The target is TssJ from Zooshikella, a lipoprotein of the type VI secretion system. Its site centres on an exposed strand, flanked by loops and a helix, and the binder is a 92-residue minibinder.

Target sequence: MMKKRCSWPMTLCWGLITVAISGCSGVTEKITNLWSSPNAVKEIAVVAEPAANQNSATALDIVFVYENELVKQLPDTGPKWFQARAQWQQQYPQQFEWISLQIPPGQQVKQVTLPDRASDAQYIVGFANYLTEQGQYPFNLTPLKQVQIRLQADRIEVIDKTMN

Starting binder sequence: SREFEREVRRLLERLRRSIAEVLESASDGDPFEVPLGEYRFPGGATIEVDLPRPDPDSWEVRVRIRRASPEEREEFVREVAAALGLPVVLER

Here is the predicted structure of the unmutated complex.
Amino acid sequence: MMKKRCSWPMTLCWGLITVAISGCSGVTEKITNLWSSPNAVKEIAVVAEPAANQNSATALDIVFVYENELVKQLPDTGPKWFQARAQWQQQYPQQFEWISLQIPPGQQVKQVTLPDRASDAQYIVGFANYLTEQGQYPFNLTPLKQVQIRLQADRIEVIDKTMN
Amino acid sequence: SREFEREVRRLLERLRRSIAEVLESASDGDPFEVPLGEYRFPGGATIEVDLPRPDPDSWEVRVRIRRASPEEREEFVREVAAALGLPVVLER
Repeated sequence: MMKKRCSWPMTLCWGLITVAISGCSGVTEKITNLWSSPNAVKEIAVVAEPAANQNSATALDIVFVYENELVKQLPDTGPKWFQARAQWQQQYPQQFEWISLQIPPGQQVKQVTLPDRASDAQYIVGFANYLTEQGQYPFNLTPLKQVQIRLQADRIEVIDKTMN
Repeated sequence: SREFEREVRRLLERLRRSIAEVLESASDGDPFEVPLGEYRFPGGATIEVDLPRPDPDSWEVRVRIRRASPEEREEFVREVAAALGLPVVLER
């Protein structure tokens, strides 16, 4: 029995899928859907498991959006973001920025250096160049305080080290 | 391009050696950051590399790339991370 009690998706695959969904990295999904929460981010760490991205280095962008109107224009996968980011910089030079990281398997960045304006961001989202589709979905960091981005073999898990 | 790939390999070998020297001599009182130089490629691209230590037990490679195509940037960053085994932070 899953503690997440995601009532809707549960009817389909209770014996199988719901077991793995903690509300789905779902802490991030639930928080995002539930609150439209203000930016709580104070720290970001990245930890790449030994098999991260099928034993490949991971390109990871953390994007800080300063205008709410741009959030709906964000690409819906990492690869699309990486293709679009140069044009975004040209079109919106002061309305967003990003940090680019390349992280080998088994490595970590204990504390990502945040931009000076990070606390002003309306939305903070991660994009990665994962080989698998599961790792290509964007992940919303906005409502989390002490963020740990965990790069796994086929997916990315996001944890708030404050546990709430 | 083949010429870019060859120059990347030369740079990586130099960086690997320089980084090994820094890591071997590092102590708690050392600077937060070690510059590793600026490198010019035949096609006009330039790459500036630094080795910051944001925490006492962590090292990163910071790279600033200018006048490089998107493909050259992607290739260099991928090769650096893989070859050096350290996280790479790209700056604009």

Every structure and binding outcome here comes from prediction, and none is measured.

At the start, the binder's fourth strand pairs with the target's strand: binder Val88 and Leu90 form backbone hydrogen bonds with target Gln102 and Ser100, respectively. From the binder's second helix, Val77 and Ala81 rest on target Gln102, and Glu74 forms a salt bridge with target Arg85. This design is the current lead until a variant improves on it.

Q: Would A82M leave the binder holding the target any differently from the current lead?

A: Yes, much more strongly by prediction, and A82M is carried forward. Binder Ala82, in the second helix, has no stable target contact, whereas methionine packs against Ser56 and Ala57 in a target loop. The longer, flexible side chain probably fills space that alanine cannot reach.

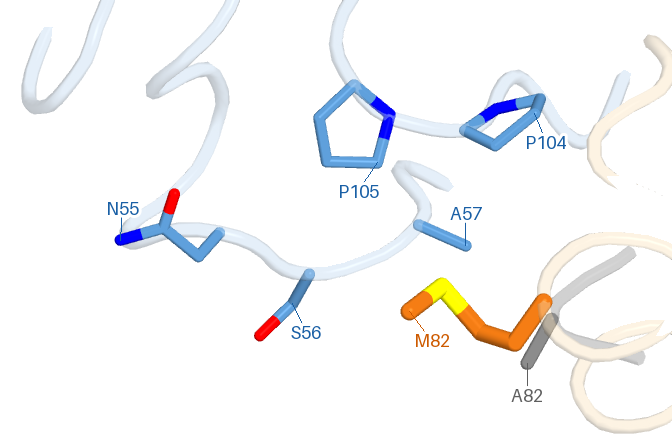
A82M near target Asn55, Ser56, Ala57, Pro104 and Pro105, with the old side chain gray, the new one orange and target residues blue. These views use one predicted model apiece and draw its polar contacts as dashes; the text goes by what most predictions agree on, which may be fewer bonds.

Q: How does the variant with S58R and L90M stack up against the current lead?

A: Far behind in predicted binding. Binder loop residue Ser58 grazes target Lys110, while arginine makes no lasting contact, perhaps because the positive charges repel. Binder Met90 keeps leucine's backbone bond and packing with target Ser100, and binder Glu74 gains a hydrogen bond to target Gln102. Neither mutation can be blamed separately.

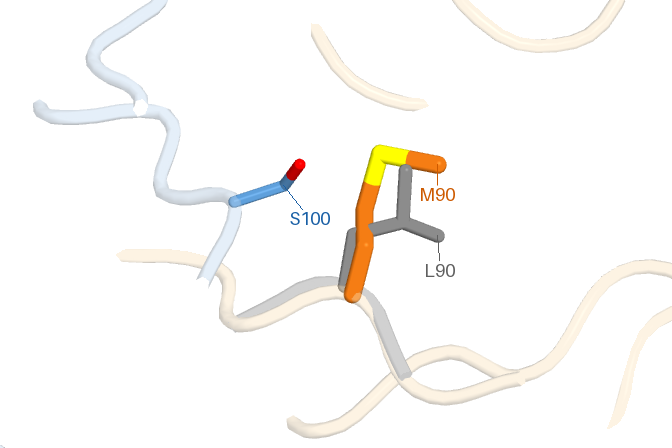
L90M beside target Ser100.

Q: Which word suits the D50N variant's binding: stronger or weaker?

A: Weaker, as modelled. The mutation removes a negative charge from the binder's second strand, where neither residue steadily touches the target. Binder Met82 gains packing against target Pro105, so the contacts do not explain the decline.

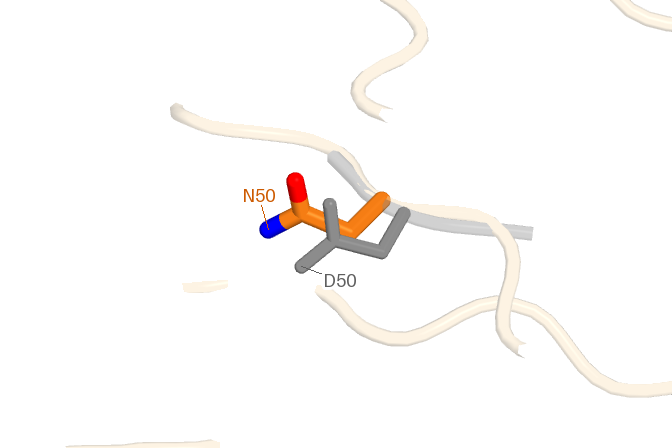
D50N, with no target residue close enough to draw.

Q: Can E60D be regarded as beneficial for engaging the target?

A: No, it is predicted to be highly detrimental. Binder loop residue Glu60 brushes target Val109, and aspartate, with the same charge but one carbon fewer, loses that touch. Reach may matter here, although so faint a contact hardly accounts for so large a loss.

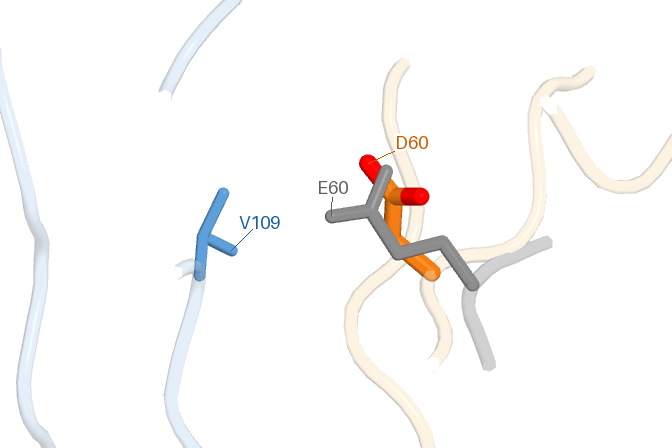
E60D near target Val109.

Q: Would D55E change how well the binder holds the target?

A: No, predicted binding is essentially the same, and the current lead stays. Binder loop residue Asp55 forms a salt bridge with target Lys110, while glutamate packs against that lysine instead. One interaction may roughly compensate for the other.

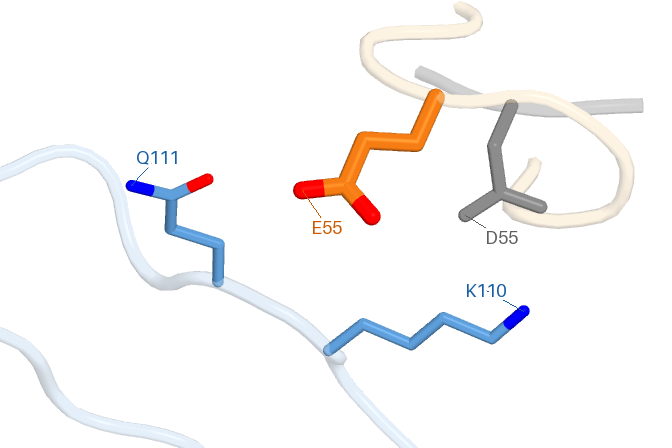
D55E near target Lys110 and Gln111.

Q: How does the variant with M82W, P87L and V89A compare with the current lead?

A: It falls far behind in predicted binding. In the current lead, binder Met82 lies against target Ser56 and Ala57, binder Pro87 against target Gln107 and Val109, and binder Val89 against target Leu101. The variant cannot be placed reliably, so its contacts are unknown. Tryptophan's bulk, the loss of proline's rigidity and alanine's smaller surface are all possible causes.

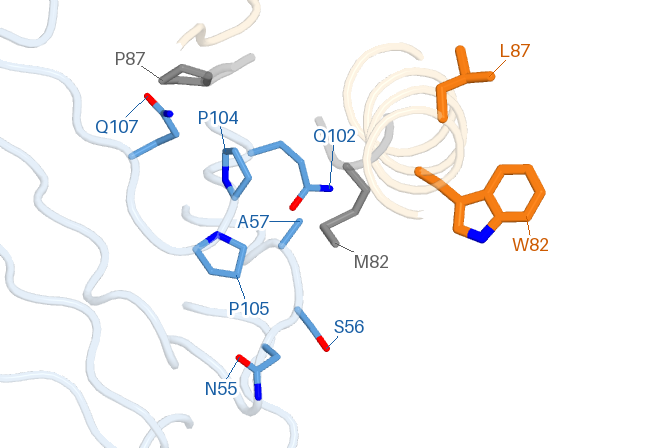
M82W and P87L laid onto the earlier design's pose, near target Ser56, Ala57, Gln102, Pro104 and Gln107.

Q: With V77A, V89I and L90A together, is binding stronger or weaker?

A: Weaker, by prediction. The three binder positions keep their respective target partners, Gln102, Leu101 and Ser100, and binder Ser58 and Ala81 add packing against target Lys110 and Pro104. The alanines may bury less surface, but the trial isolates no cause.

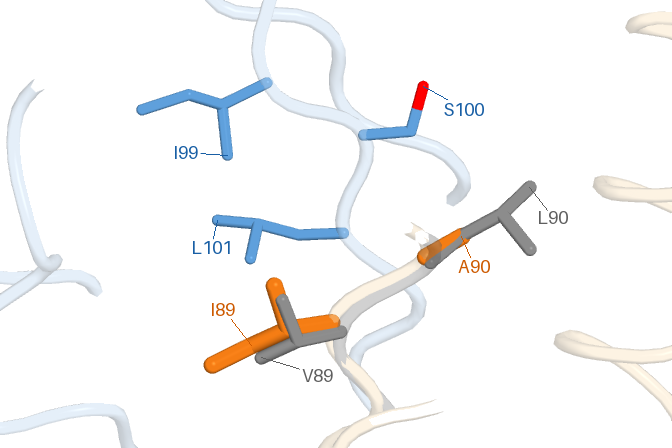
V89I and L90A beside target Ile99, Ser100 and Leu101.

Q: Does S58E count as beneficial for engaging the target?

A: No, it is computed to be very harmful. Like serine, glutamate at this binder loop position only skims target Lys110, forming no salt bridge despite its opposite charge. The contacts leave the loss unexplained. Since the arginine-containing variant also fares poorly, the loop may prefer a small, uncharged residue.

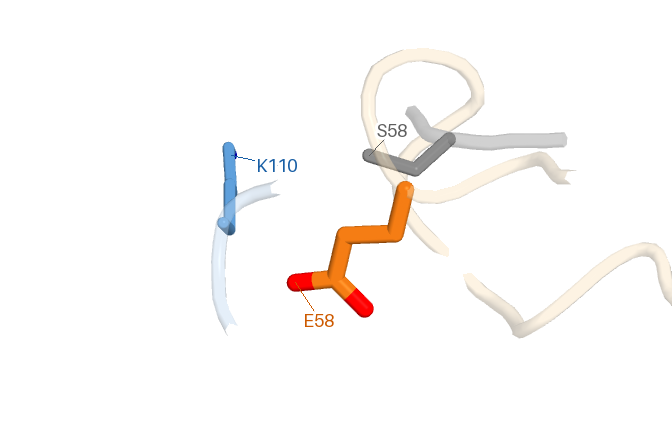
S58E near target Lys110.

Q: Would P70D make the binder bind any differently?

A: Yes, more strongly in the prediction, and P70D joins the current lead. Binder Pro70, early in the second helix, has no regular target partner, while aspartate forms a salt bridge with target Arg85, a likely source of the gain. Binder Glu74 also gains a hydrogen bond to target Gln102, and binder Ala81 meets target Pro104, although binder Arg92 comes near the like-charged target Arg85.

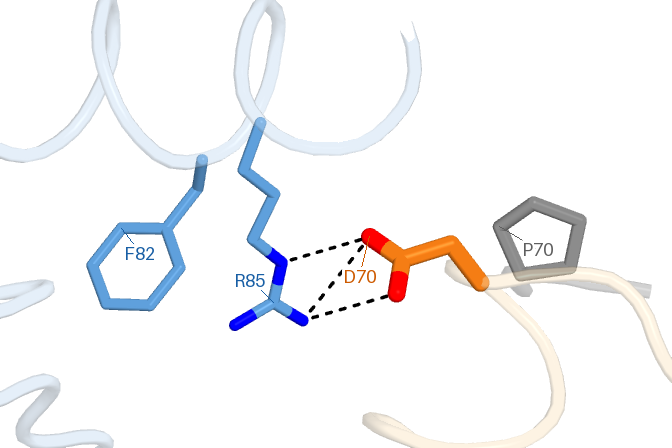
P70D near target Phe82 and Arg85.

Q: Where does the variant with E60D, D70F and L90Y stand against the current lead?

A: Far behind in modelled binding. Binder Phe70 trades the salt bridge for packing against target Ala86 and Trp98. Binder Tyr90 keeps its contacts with target Ser100 and adds target Leu101, while binder Asp60 loses the light touch on target Val109. Binder Met82 also leaves target Ser56, and binder Arg92 loses a hydrogen bond to target Ser100. E60D is damaging alone in an earlier trial, so the aromatic residues' share is unclear.

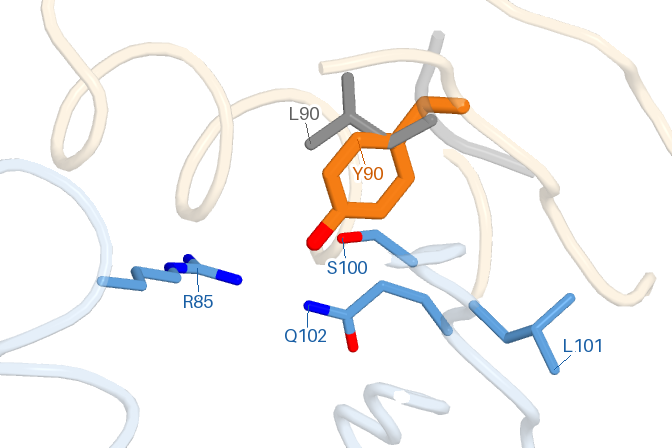
L90Y near target Arg85, Ser100, Leu101 and Gln102.

Q: Stronger or weaker: which describes binding with E38D?

A: Weaker, as computed. Neither residue at this position in the binder's first strand steadily contacts the target, so the effect is probably indirect. Binder Asp57 and Arg78 gain packing against target Lys110 and Gln102, but binder Met82 slips off target Ser56. Binder Arg92 moves away from target Arg85 and switches its hydrogen bond from target Ser100 to the backbone of target Trp98.

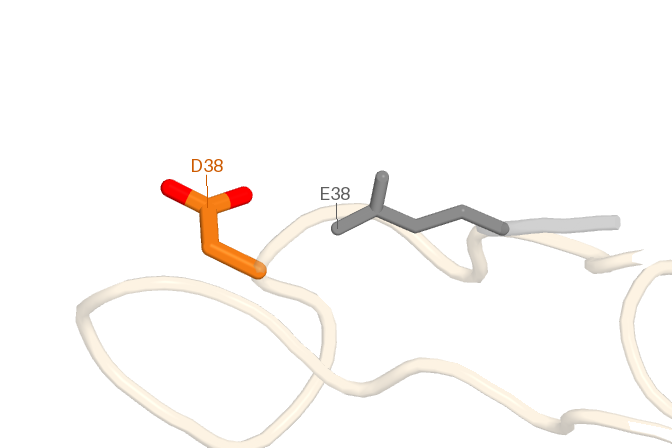
E38D, with the old binder laid onto the new pose and no target residue close enough to draw.

Q: Can R67D, R78H and G85N together be considered beneficial?

A: Yes, they improve predicted binding, and all are carried forward. Binder Arg78 only grazes target Ala57 and Gln102, whereas histidine settles against that alanine. Binder loop residue Asn85 keeps glycine's backbone hydrogen bond to target Gln107 and adds packing there. Binder position 67, in a loop, has no stable contact before or after. The pose shifts, and the salt bridge from binder Asp55 to target Lys110 reappears. A closer fit may explain the gain, but the credit belongs to the set.

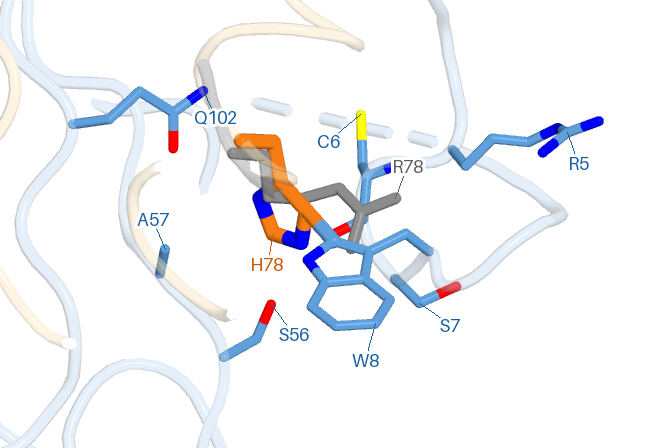
R78H near target Trp8, Ser56, Ala57 and Gln102, with the old binder laid onto the new pose.

Q: Would E74Q with V80A alter the binder's hold on the target?

A: Yes, the predicted hold is stronger, and both enter the current lead. Binder Glu74 forms a salt bridge with target Arg85 and a hydrogen bond with target Gln102, but sits near the negative target Asp61. Neutral glutamine gives up those bonds, hydrogen-bonding to the arginine while still packing against it. Binder position 80, in the same helix, makes no steady contact either way, and binder Asn85 loses its packing against target Gln107. Relief of repulsion is a plausible cause, though neither mutation is tested alone.

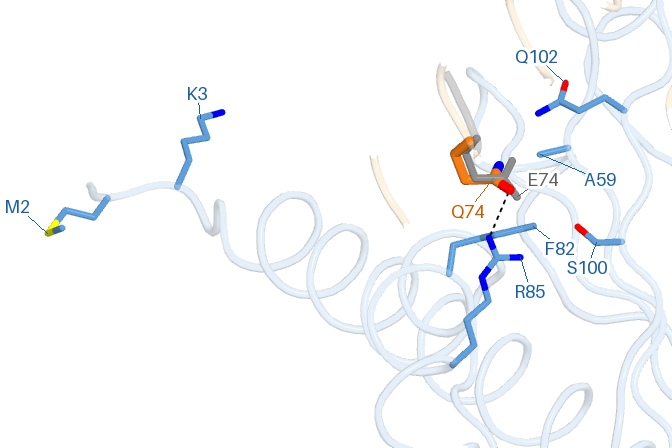
E74Q near target Ala59, Phe82, Arg85, Ser100 and Gln102.

Q: How does the variant with I47V, E48R and V77A measure up to the current lead?

A: Roughly level in predicted binding, so it is not adopted. Positions 47 and 48, in the binder's second strand, stay out of the interface. Binder Ala77 rests on target Gln102 as valine does, and binder Gln74 gains packing against target Phe82. The smaller residue at 77 seems tolerable in this combination.

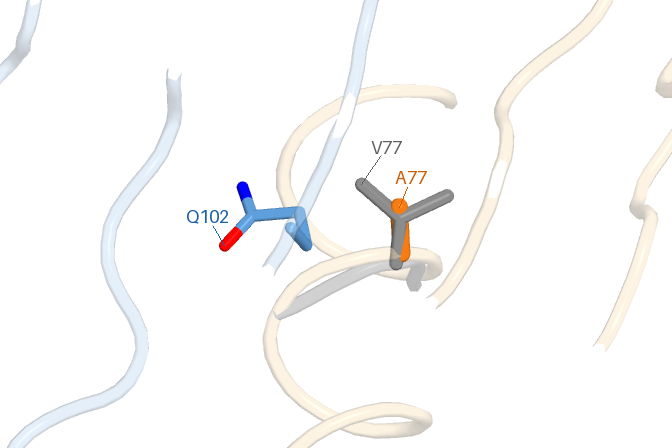
V77A beside target Gln102.

Q: Is the L11I variant's binding better called stronger or weaker?

A: Neither; it is predicted to be about equal, and the current lead stands. Leucine and isoleucine are similarly hydrophobic, and neither engages the target from this position in the binder's first helix.

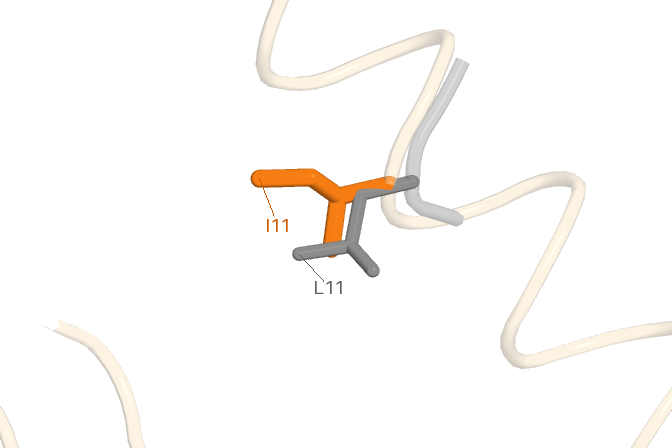
L11I, with no target residue near enough to show.

Q: Are L86F and R92F together beneficial for engaging the target?

A: No, they are severely detrimental in the prediction. Binder loop position 86 still skims target Gln102 and Pro104 but loses target Gln107. Binder Arg92 lies against target Trp98, whereas phenylalanine moves to target Arg85. The pose shifts: binder Glu60 gains a hydrogen bond to target Thr113, but binder Asp70 loses its salt bridge, and binder Val77 and His78 lift off target Gln102 and Ala57. Loosening of the helix contacts probably contributes.

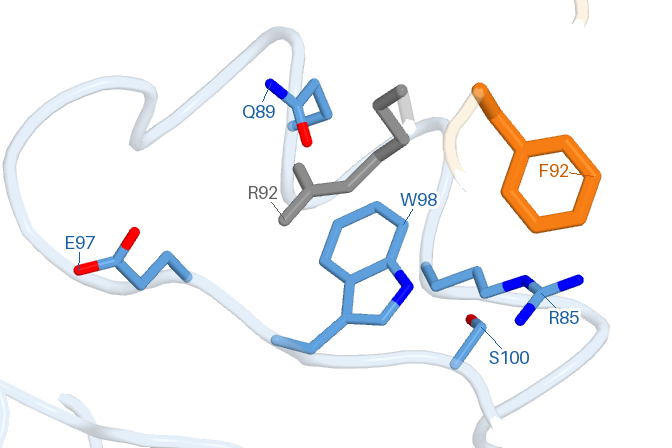
R92F near target Arg85, Gln89, Glu97, Trp98 and Ser100.

Q: Would D50N, made on the current lead as it now stands, change binding?

A: No, predicted binding is essentially unchanged, and the mutation is not kept. Binder position 50 again has no stable target contact with either residue. The contrast with its earlier trial suggests that the effect depends on the surrounding sequence.

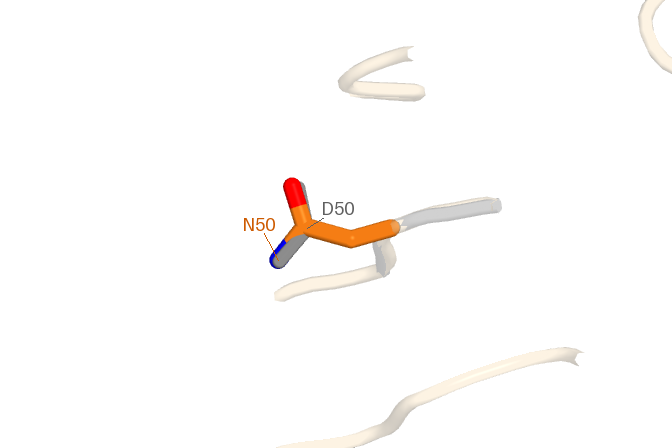
D50N, with no target residue within drawing range.

The best design overall carries R67D, P70D, E74Q, R78H, V80A, A82M and G85N. It is predicted to bind far better than the start, with a confidently modelled interface.

Final binder sequence: SREFEREVRRLLERLRRSIAEVLESASDGDPFEVPLGEYRFPGGATIEVDLPRPDPDSWEVRVRIRDASDEERQEFVHEAAMALNLPVVLER

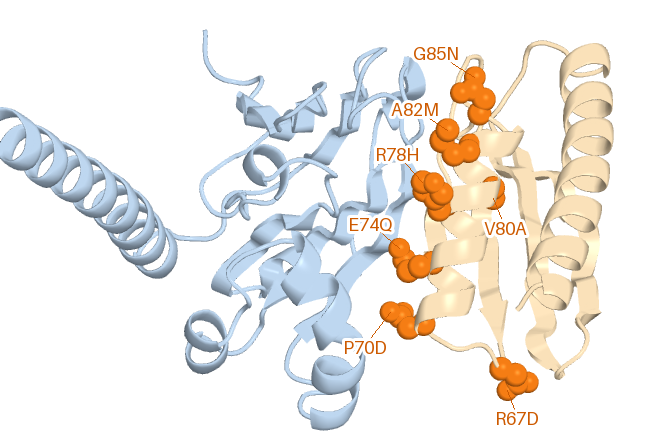
The whole final complex, with the target pale blue, the binder pale orange and side chains that differ from the start as orange spheres.

Against this target, the predictions favor a binder strand whose positions 88 and 90 pair with the backbone of target Gln102 and Ser100. Nonpolar side chains support it, with binder Pro87 on target Gln107 and Val109 and binder Val89 on target Leu101. In the binder's helix, they favor a flexible hydrophobic methionine at 82 against target Ser56 and Ala57, and an aspartate at 70 facing target Arg85, while compact residues at 77 and 81 cover target Gln102. Neutral, polar Gln74, His78 and Asn85 also suit the binder, though each is supported only in combination.

The predictions also favor keeping the binder loop whose Asp55 and Asp57 pair with target Lys110, with Ser58 and Glu60 intact. In the binder, they argue against a large charged residue at 58, shortening the glutamates at 38 or 60, and the tested combinations that put bulky aromatic residues at 70, 82, 86, 90 or 92.